User: A tryptophan just short of the target's C-terminus stands out at this site, surrounded by both chains of an antibody Fv. The target is a copper ion binding protein from Alphaproteobacteria, possibly just one domain.

Target: MKFSVPDMSCGHCAATIEKAVKTVDASASVACDLETSLVEIGTSVEQKTIMEAINKAGYEGNYIPVWG

Starting Fv: VH: EVKLVESGGGLVQPGGSLRLSCATSGFTIGDYKMAWVRQPPGKALEWLAFILPENQDSTTDYSASVKGRFTISRDNSQSILYLQMNTLRAEDSATYYCARKSGDYDTAEYWGQGTLVTVSA VL: QVLMTQTPLSLPVSLGDQASISCRSSQSVVRLNGDTYLEWYLQKPGQSPKLLIYKVSNLFSGVPDRFSGSGSGTDFTLKISRVEAEDLGVYYCFQSVESPPTFGGGTKLEIK

In silico complex, binder last:
Amino acid sequence: MKFSVPDMSCGHCAATIEKAVKTVDASASVACDLETSLVEIGTSVEQKTIMEAINKAGYEGNYIPVWG
Amino acid sequence: EVKLVESGGGLVQPGGSLRLSCATSGFTIGDYKMAWVRQPPGKALEWLAFILPENQDSTTDYSASVKGRFTISRDNSQSILYLQMNTLRAEDSATYYCARKSGDYDTAEYWGQGTLVTVSA
Amino acid sequence: QVLMTQTPLSLPVSLGDQASISCRSSQSVVRLNGDTYLEWYLQKPGQSPKLLIYKVSNLFSGVPDRFSGSGSGTDFTLKISRVEAEDLGVYYCFQSVESPPTFGGGTKLEIK
Repeated sequence: MKFSVPDMSCGHCAATIEKAVKTVDASASVACDLETSLVEIGTSVEQKTIMEAINKAGYEGNYIPVWG
Repeated sequence: EVKLVESGGGLVQPGGSLRLSCATSGFTIGDYKMAWVRQPPGKALEWLAFILPENQDSTTDYSASVKGRFTISRDNSQSILYLQMNTLRAEDSATYYCARKSGDYDTAEYWGQGTLVTVSA
Repeated sequence: QVLMTQTPLSLPVSLGDQASISCRSSQSVVRLNGDTYLEWYLQKPGQSPKLLIYKVSNLFSGVPDRFSGSGSGTDFTLKISRVEAEDLGVYYCFQSVESPPTFGGGTKLEIK
């Protein structure tokens, strides 16, 4: 699943988001791109739960629906 | 056996509306990503819209060419995917396909046979 | 949107020839996880499209091994080692990394 996180501007921000997601699902894969402010998350956990984890960590997450 | 069958195509005037149906069987429709793709006669395939599974809130997305005019939806109890097409234009004339994403390969594996829409004065 | 440019538009062949079809994307089609979401479809006359290759080079179930896919970055190639009559039709490349997903313009494989 894919999110836009405009407030993610540094490596510390990305690490905080990854930690928040892995607290919800320790087996999740998390990839962040600071240049595009995008986060890709591989998980079986529902999208709303992942969004809430990002928001609770202090970041605005905007879900981006993807086909692939 | 997974099966997809489109219906509801036909002749319509510019500015008119049609609703296409994709009848499905052999799977639980709310568990899969599904899409509408069209092909004008003699032309390339054009992806139009998709709908995500229920565990992704059935979120939808559209190509720019149809956004605001077309709406993808599904009825999980009847196992039908819909495409509501409003404000039809001549360039919307095409064969319309529904497709389902693969469970195993992360790609569009199942396609219907298509239904023809002709928009002509 | 990601523009997918296929060349040639038409590829006349004799049966038994090797065929090569090119697809170029206007931007990278690689996800952050490193996977390249580039697919090839074949549409035979009067039929709906069928998947041939996913993630650049993986043959879909039941696809003959005379088909192969390659490429990286923005440049991709589909090859058919020896064209058979059932291979005739229109080939499309497709990306699903960026929304909306997009098809190439198609390459018609036809008899000389």

Advisor: That is W67. Every structure and binding effect here is computed, and none is measured. Numbering runs sequentially along each chain. Binder residues are marked HC (heavy chain) or LC (light chain), and unmarked residues are the target's.

User: HC F50 rests against P65, V66 and W67, while HC D57 forms a salt bridge with K48. Is the binder improved by HC F50A/D57S?

Advisor: It appears not; predicted binding is far worse, and no reliable pose emerges. Losing an aromatic surface, a charge pair or both could be responsible. The starting design remains the incumbent.

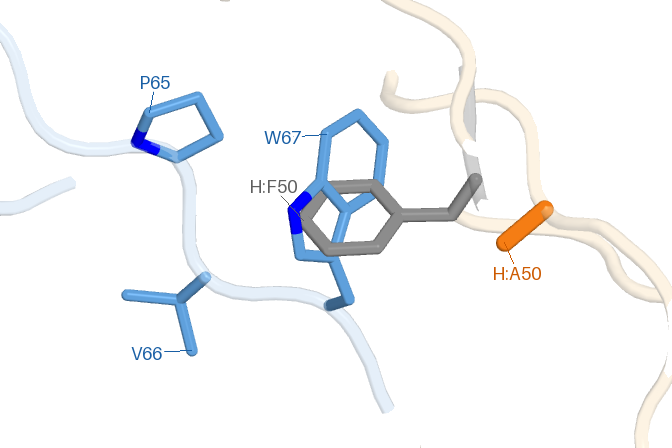
HC F50A beside P65, V66 and W67, with old side chains gray, new ones orange and target residues blue. Only one of the repeated predictions is pictured each time, with dashes for its possible hydrogen bonds; the text goes by what most predictions agree on, which may be fewer bonds.

User: LC S96 and LC P101 flank W67, and the serine's backbone hydrogen-bonds to G68's. Does LC S96T/P101H cost us anything?

Advisor: Yes, much of the predicted binding is lost, and the placement becomes uncertain. Both replacements are larger and may crowd the tryptophan.

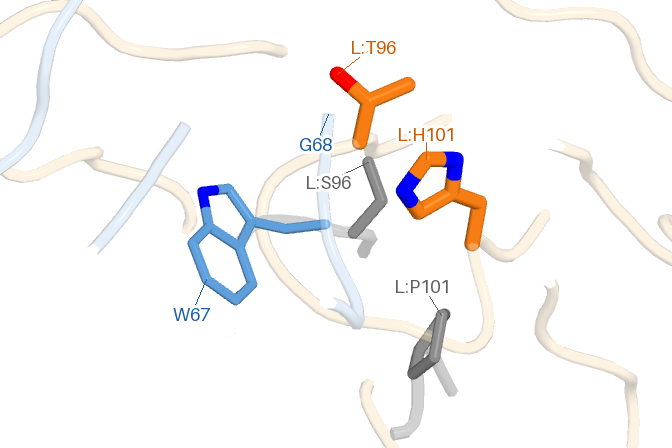
LC S96T/P101H near W67 and G68.

User: HC K33, HC A35 and HC K101 all touch W67. Both lysines hydrogen-bond to its backbone, and HC K33 also to V66's. Would HC K33V/A35F/K101L be a step backward?

Advisor: Yes, modelled binding worsens sharply, with no dependable pose. Valine and leucine side chains cannot donate those bonds, and phenylalanine may take space W67 needs.

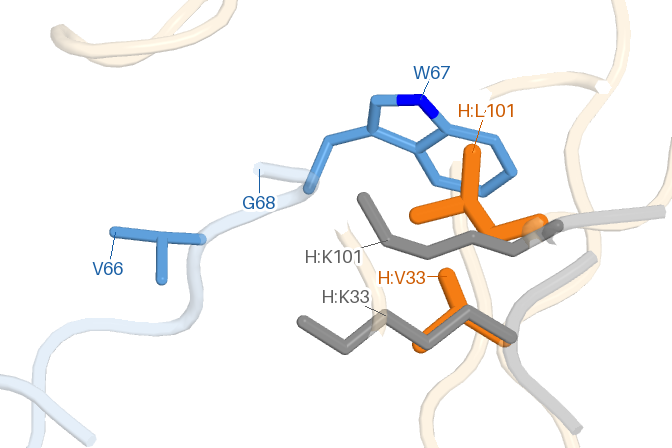
HC K33V/K101L near V66, W67 and G68, with the variant laid onto the earlier design's pose.

User: LC R31 contacts E40 and bonds to the G68 backbone. Tell me whether HC F50W/LC R31Q, which also replaces the ring against P65, V66 and W67, affects binding.

Advisor: It seems to: predicted binding weakens greatly, and the model cannot settle on a complex. The larger ring may not fit, or the arginine may be missed.

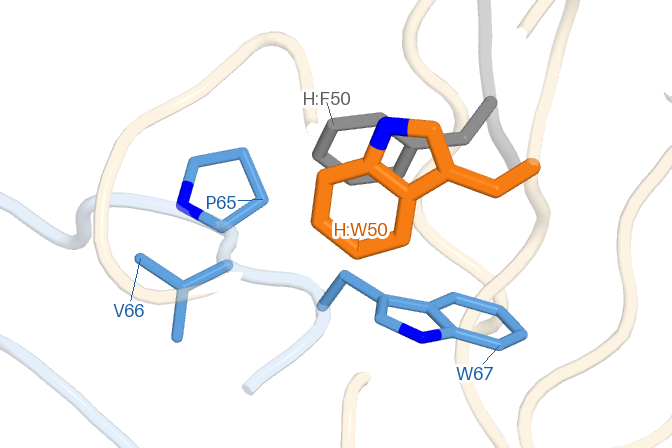
HC F50W beside P65, V66 and W67.

User: LC N33 only grazes E40, and LC Y37 lies against G68. Would LC N33H/Y37L be preferred over the incumbent?

Advisor: Yes, it is predicted to bind better and becomes the incumbent. LC H33 hydrogen-bonds to S29 and E40 and lies across those residues, A31 and I41. LC L37 keeps the G68 contact. LC L32 trades C32 for V39, while LC R31 loses its G68 bond and HC D61 leaves P65. Histidine's flat, polar ring plausibly suits these strands, though neither substitution is tried alone.

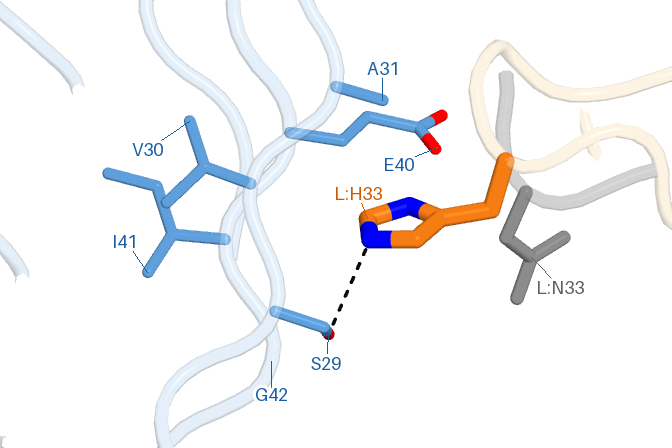
LC N33H among S29, A31, E40 and I41.

User: HC A99 just brushes W67, which HC F50 covers along with P65 and V66. True or false: HC F50V/A99L binds less tightly than the incumbent.

Advisor: True, much less tightly by prediction, and without a trustworthy pose. Valine may leave a gap, and extra bulk at HC 99 may not compensate.

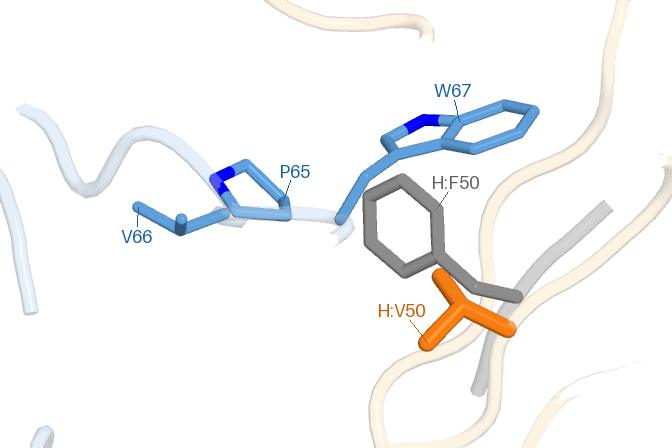
HC F50V beside P65, V66 and W67.

User: HC T59 sits against Y63 and P65, adjoining the stretch HC F50 covers. Is the binder improved by HC F50I/T59I?

Advisor: It appears not; computed binding falls steeply. HC I59 keeps the threonine's partners, but HC I50 reaches only W67. HC K33 loses its W67 bond and HC A35 its contact there, despite new bonds from HC D61 to W67 and HC D57 to Q47. The tryptophan probably sits differently without the phenyl ring.

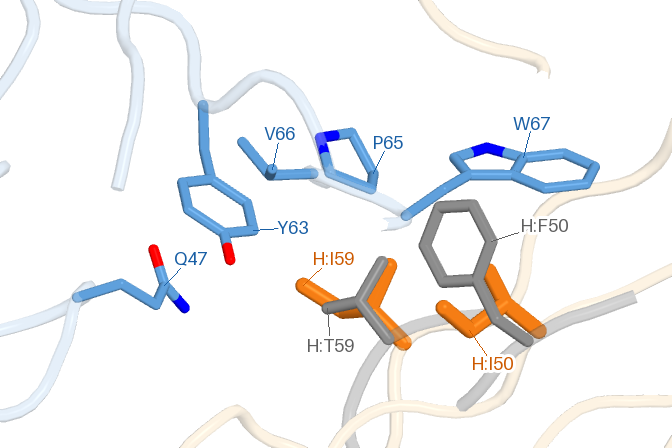
HC F50I/T59I near Y63, P65, V66 and W67.

User: LC L32 touches A31, D33, L38, V39 and E40, and LC P101 touches W67. Does LC L32Y/P101L cost us anything?

Advisor: Yes, the expected loss is large. LC Y32 bonds to the C32 backbone but gives up L38 and V39, while LC L101 still meets W67. Farther off, HC N55 loses its hold on S44, E46 and Q47, and HC D57 nears the like-charged E46. The added bulk may tilt the whole Fv.

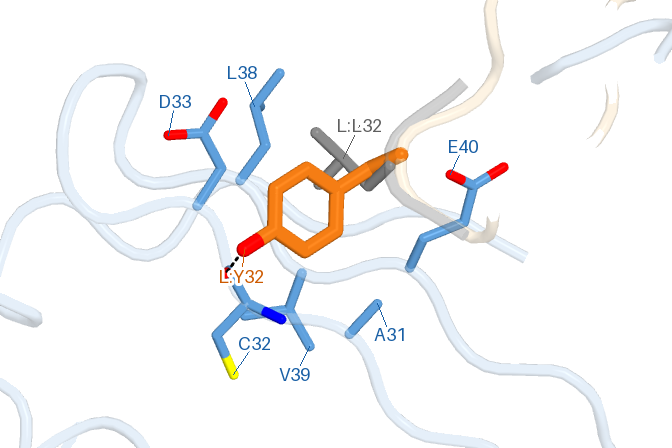
LC L32Y near A31, C32, D33, L38, V39 and E40.

User: HC L52 leans on Y63 and P65, HC Q56 touches M1 and bonds to Y63, and HC K101 contacts W67 and bonds to its backbone. Would HC L52T/Q56E/K101Q be a step backward?

Advisor: No, it is a predicted step forward and the new incumbent. HC E56 keeps the glutamine's contacts and adds packing on Q47 and Y63, while HC T52 only skims Y63 and P65. HC Q101 preserves the lysine's interactions, suggesting that a neutral donor suffices. Closer seating against Y63 may help, but the substitutions cannot be credited separately.

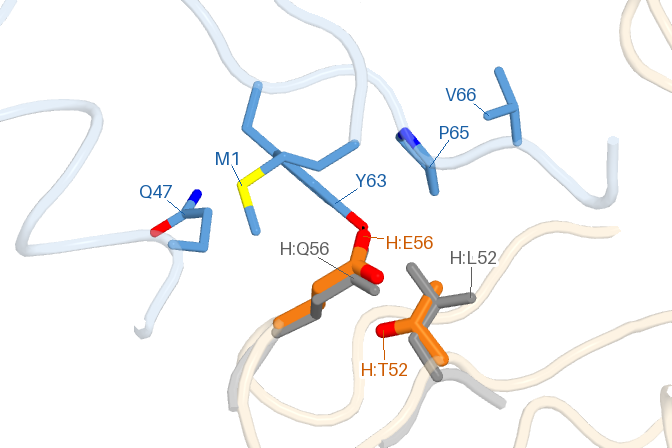
HC L52T/Q56E near M1, Q47, Y63 and P65.

User: HC N55 touches E46 and bonds to the S44 and Q47 backbones, and HC T59 meets Y63 and P65. Tell me whether HC N55K/T59L affects binding.

Advisor: It seems to: modelled binding weakens considerably. HC L59 keeps its neighbors, but HC K55 retains only the E46 contact, and HC E56 leaves M1. Asparagine's short amide probably fits this backbone better than a long lysine.

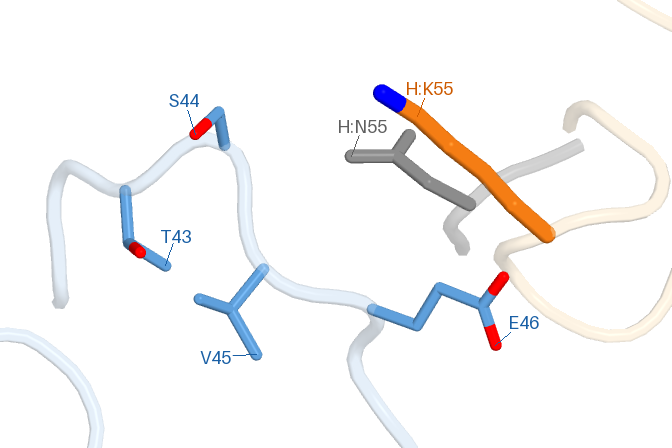
HC N55K near S44, V45 and E46.

User: HC A35 touches W67, and LC R31 touches E40. Would HC A35L/LC R31G be preferred over the incumbent?

Advisor: No, the incumbent is predicted to bind far better. HC L35 still touches W67, but HC W47 no longer does. LC G31 makes no lasting contact, and the LC L32 bond to E40 and LC H33 bond to S29 disappear. Leucine may crowd the pocket while glycine loosens the light-chain loop.

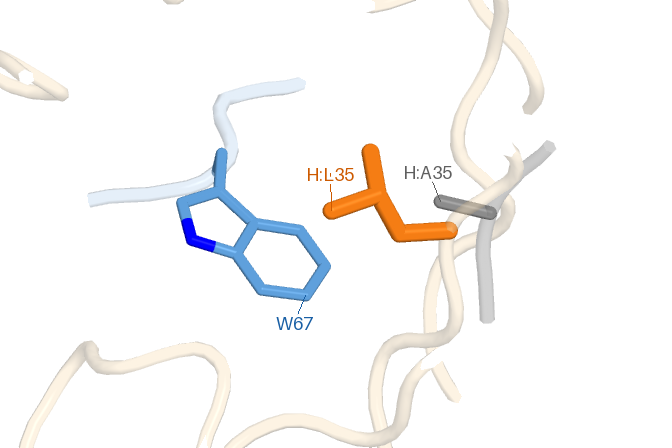
HC A35L beside W67.

User: HC A35 and HC F50 both line the space around W67. True or false: HC A35L/F50E binds less tightly than the incumbent.

Advisor: True, by a wide computed margin, with no credible pose. Burying a carboxylate against proline, valine and tryptophan is likely costly, and crowding may add to that.

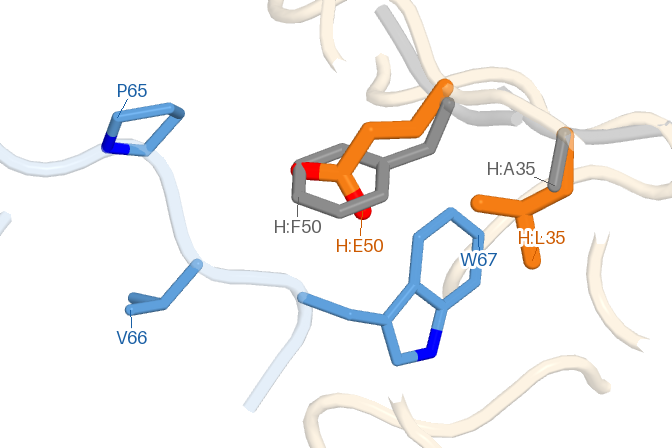
HC A35L/F50E near P65, V66 and W67, with the variant laid onto the earlier design's pose.

User: HC K33 bonds to the V66 and W67 backbones, and LC L37 touches G68. Is the binder improved by HC K33R/LC L37P?

Advisor: It appears not; predicted binding drops heavily. HC R33 still lies against W67 but bonds only to V66, and LC P37 loses G68. Keeping the charge may not preserve the geometry, and proline could distort its own loop.

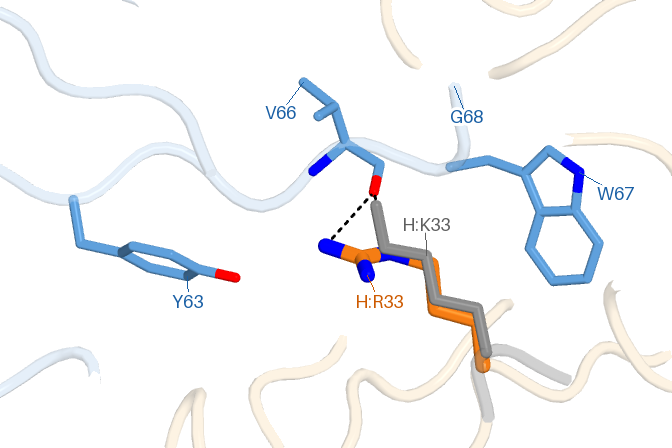
HC K33R near V66, W67 and G68.

User: LC L32 spans A31, D33 and L38 through E40, while LC S99 bonds to the P65 backbone. Does LC L32S/S99T cost us anything?

Advisor: Yes, a great deal of the expected binding. LC S32 touches only D33, LC T99 loses the bond, and LC H33 lets go of S29, although LC R31 gains a salt bridge with E40. Serine is probably too small and polar to cover this patch.

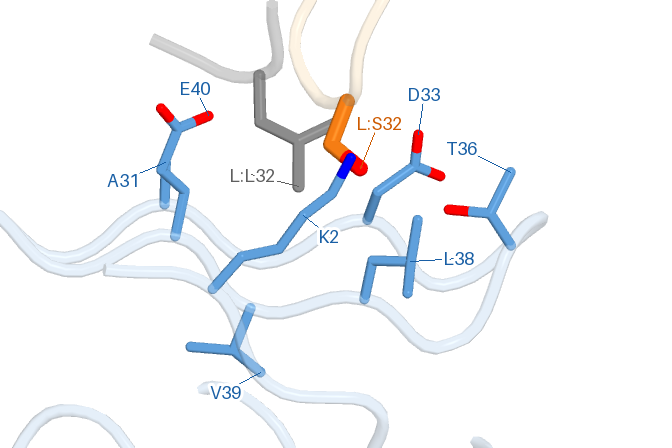
LC L32S near A31, D33, L38, V39 and E40.

User: HC D57 rests against K48, and LC S99 has that P65 bond. Would HC D57T/LC S99I be a step backward?

Advisor: Yes, a long one in the model, leaving the pose unresolved. Isoleucine has no hydroxyl to offer P65, and threonine removes a negative charge near K48. Either could matter.

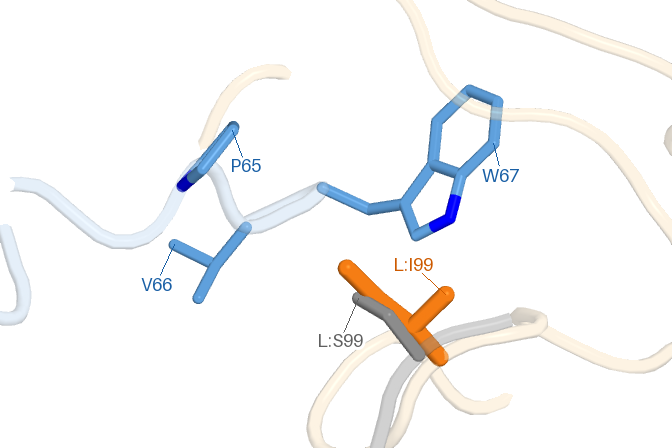
LC S99I near P65, V66 and W67.

User: HC F50 covers P65 through W67, HC R100 grazes W67, and LC L37 meets G68. Tell me whether HC F50L/R100L/LC L37V affects binding.

Advisor: It seems to: predicted binding weakens greatly. Both new leucines keep their predecessors' contacts, but LC V37 falls short of G68. The HC K33 bond to W67 and HC N55 bond to S44 vanish, while HC D57 regains its K48 salt bridge. A slight shift in seating is possible, but the contacts only partly explain so large a drop.

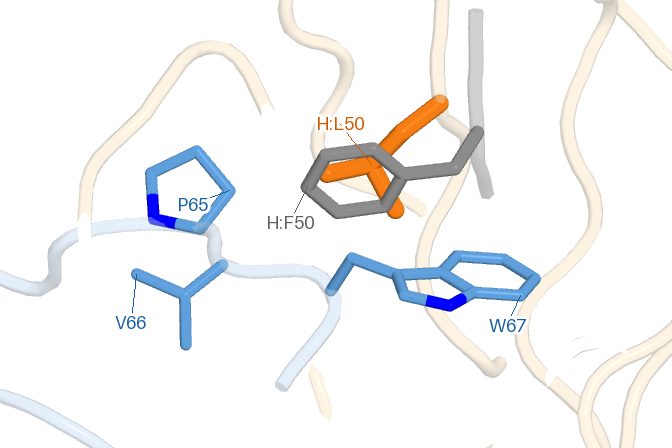
HC F50L beside P65, V66 and W67.

User: Which design comes out best overall?

Advisor: The one carrying HC L52T/Q56E/K101Q and LC N33H/Y37L. It is predicted to bind far better than the starting Fv, with a confidently modelled interface.

Final Fv: VH: EVKLVESGGGLVQPGGSLRLSCATSGFTIGDYKMAWVRQPPGKALEWLAFITPENEDSTTDYSASVKGRFTISRDNSQSILYLQMNTLRAEDSATYYCARQSGDYDTAEYWGQGTLVTVSA VL: QVLMTQTPLSLPVSLGDQASISCRSSQSVVRLHGDTLLEWYLQKPGQSPKLLIYKVSNLFSGVPDRFSGSGSGTDFTLKISRVEAEDLGVYYCFQSVESPPTFGGGTKLEIK

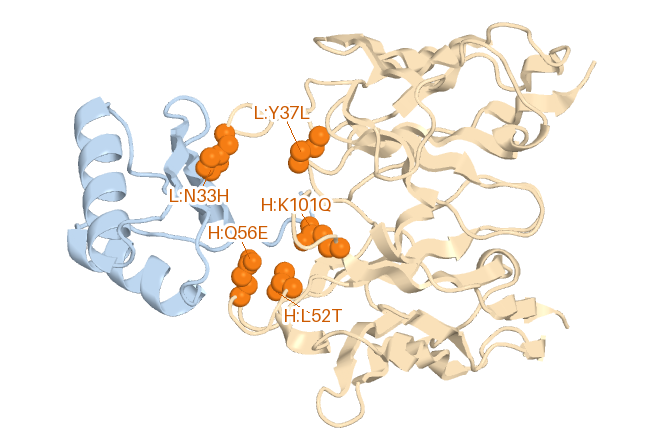
The final complex, with the target pale blue, the binder pale orange and side chains that differ from the start as orange spheres.

User: What does this target want from a binder?

Advisor: The predictions favor a snug pocket for W67, with phenylalanine at HC 50, compact residues at HC 35, LC 96 and LC 101, and HC W47 and LC F94 alongside. The tail's backbone suits well-placed donors at HC K33, HC Q101 and LC S99, with LC L37 reaching G68.

On the strands around E40, they favor a medium-sized hydrophobe at LC 32 and a polar ring at LC 33, next to LC R31. Near S44, Q47 and Y63, they favor the hydrogen-bonding side chains of HC N55 and HC E56.

They argue against adding bulk or buried charge around W67, removing its backbone's partners, or shortening the residues that reach E40 and G68. Since every variant combines substitutions, these preferences remain inferences at each individual position.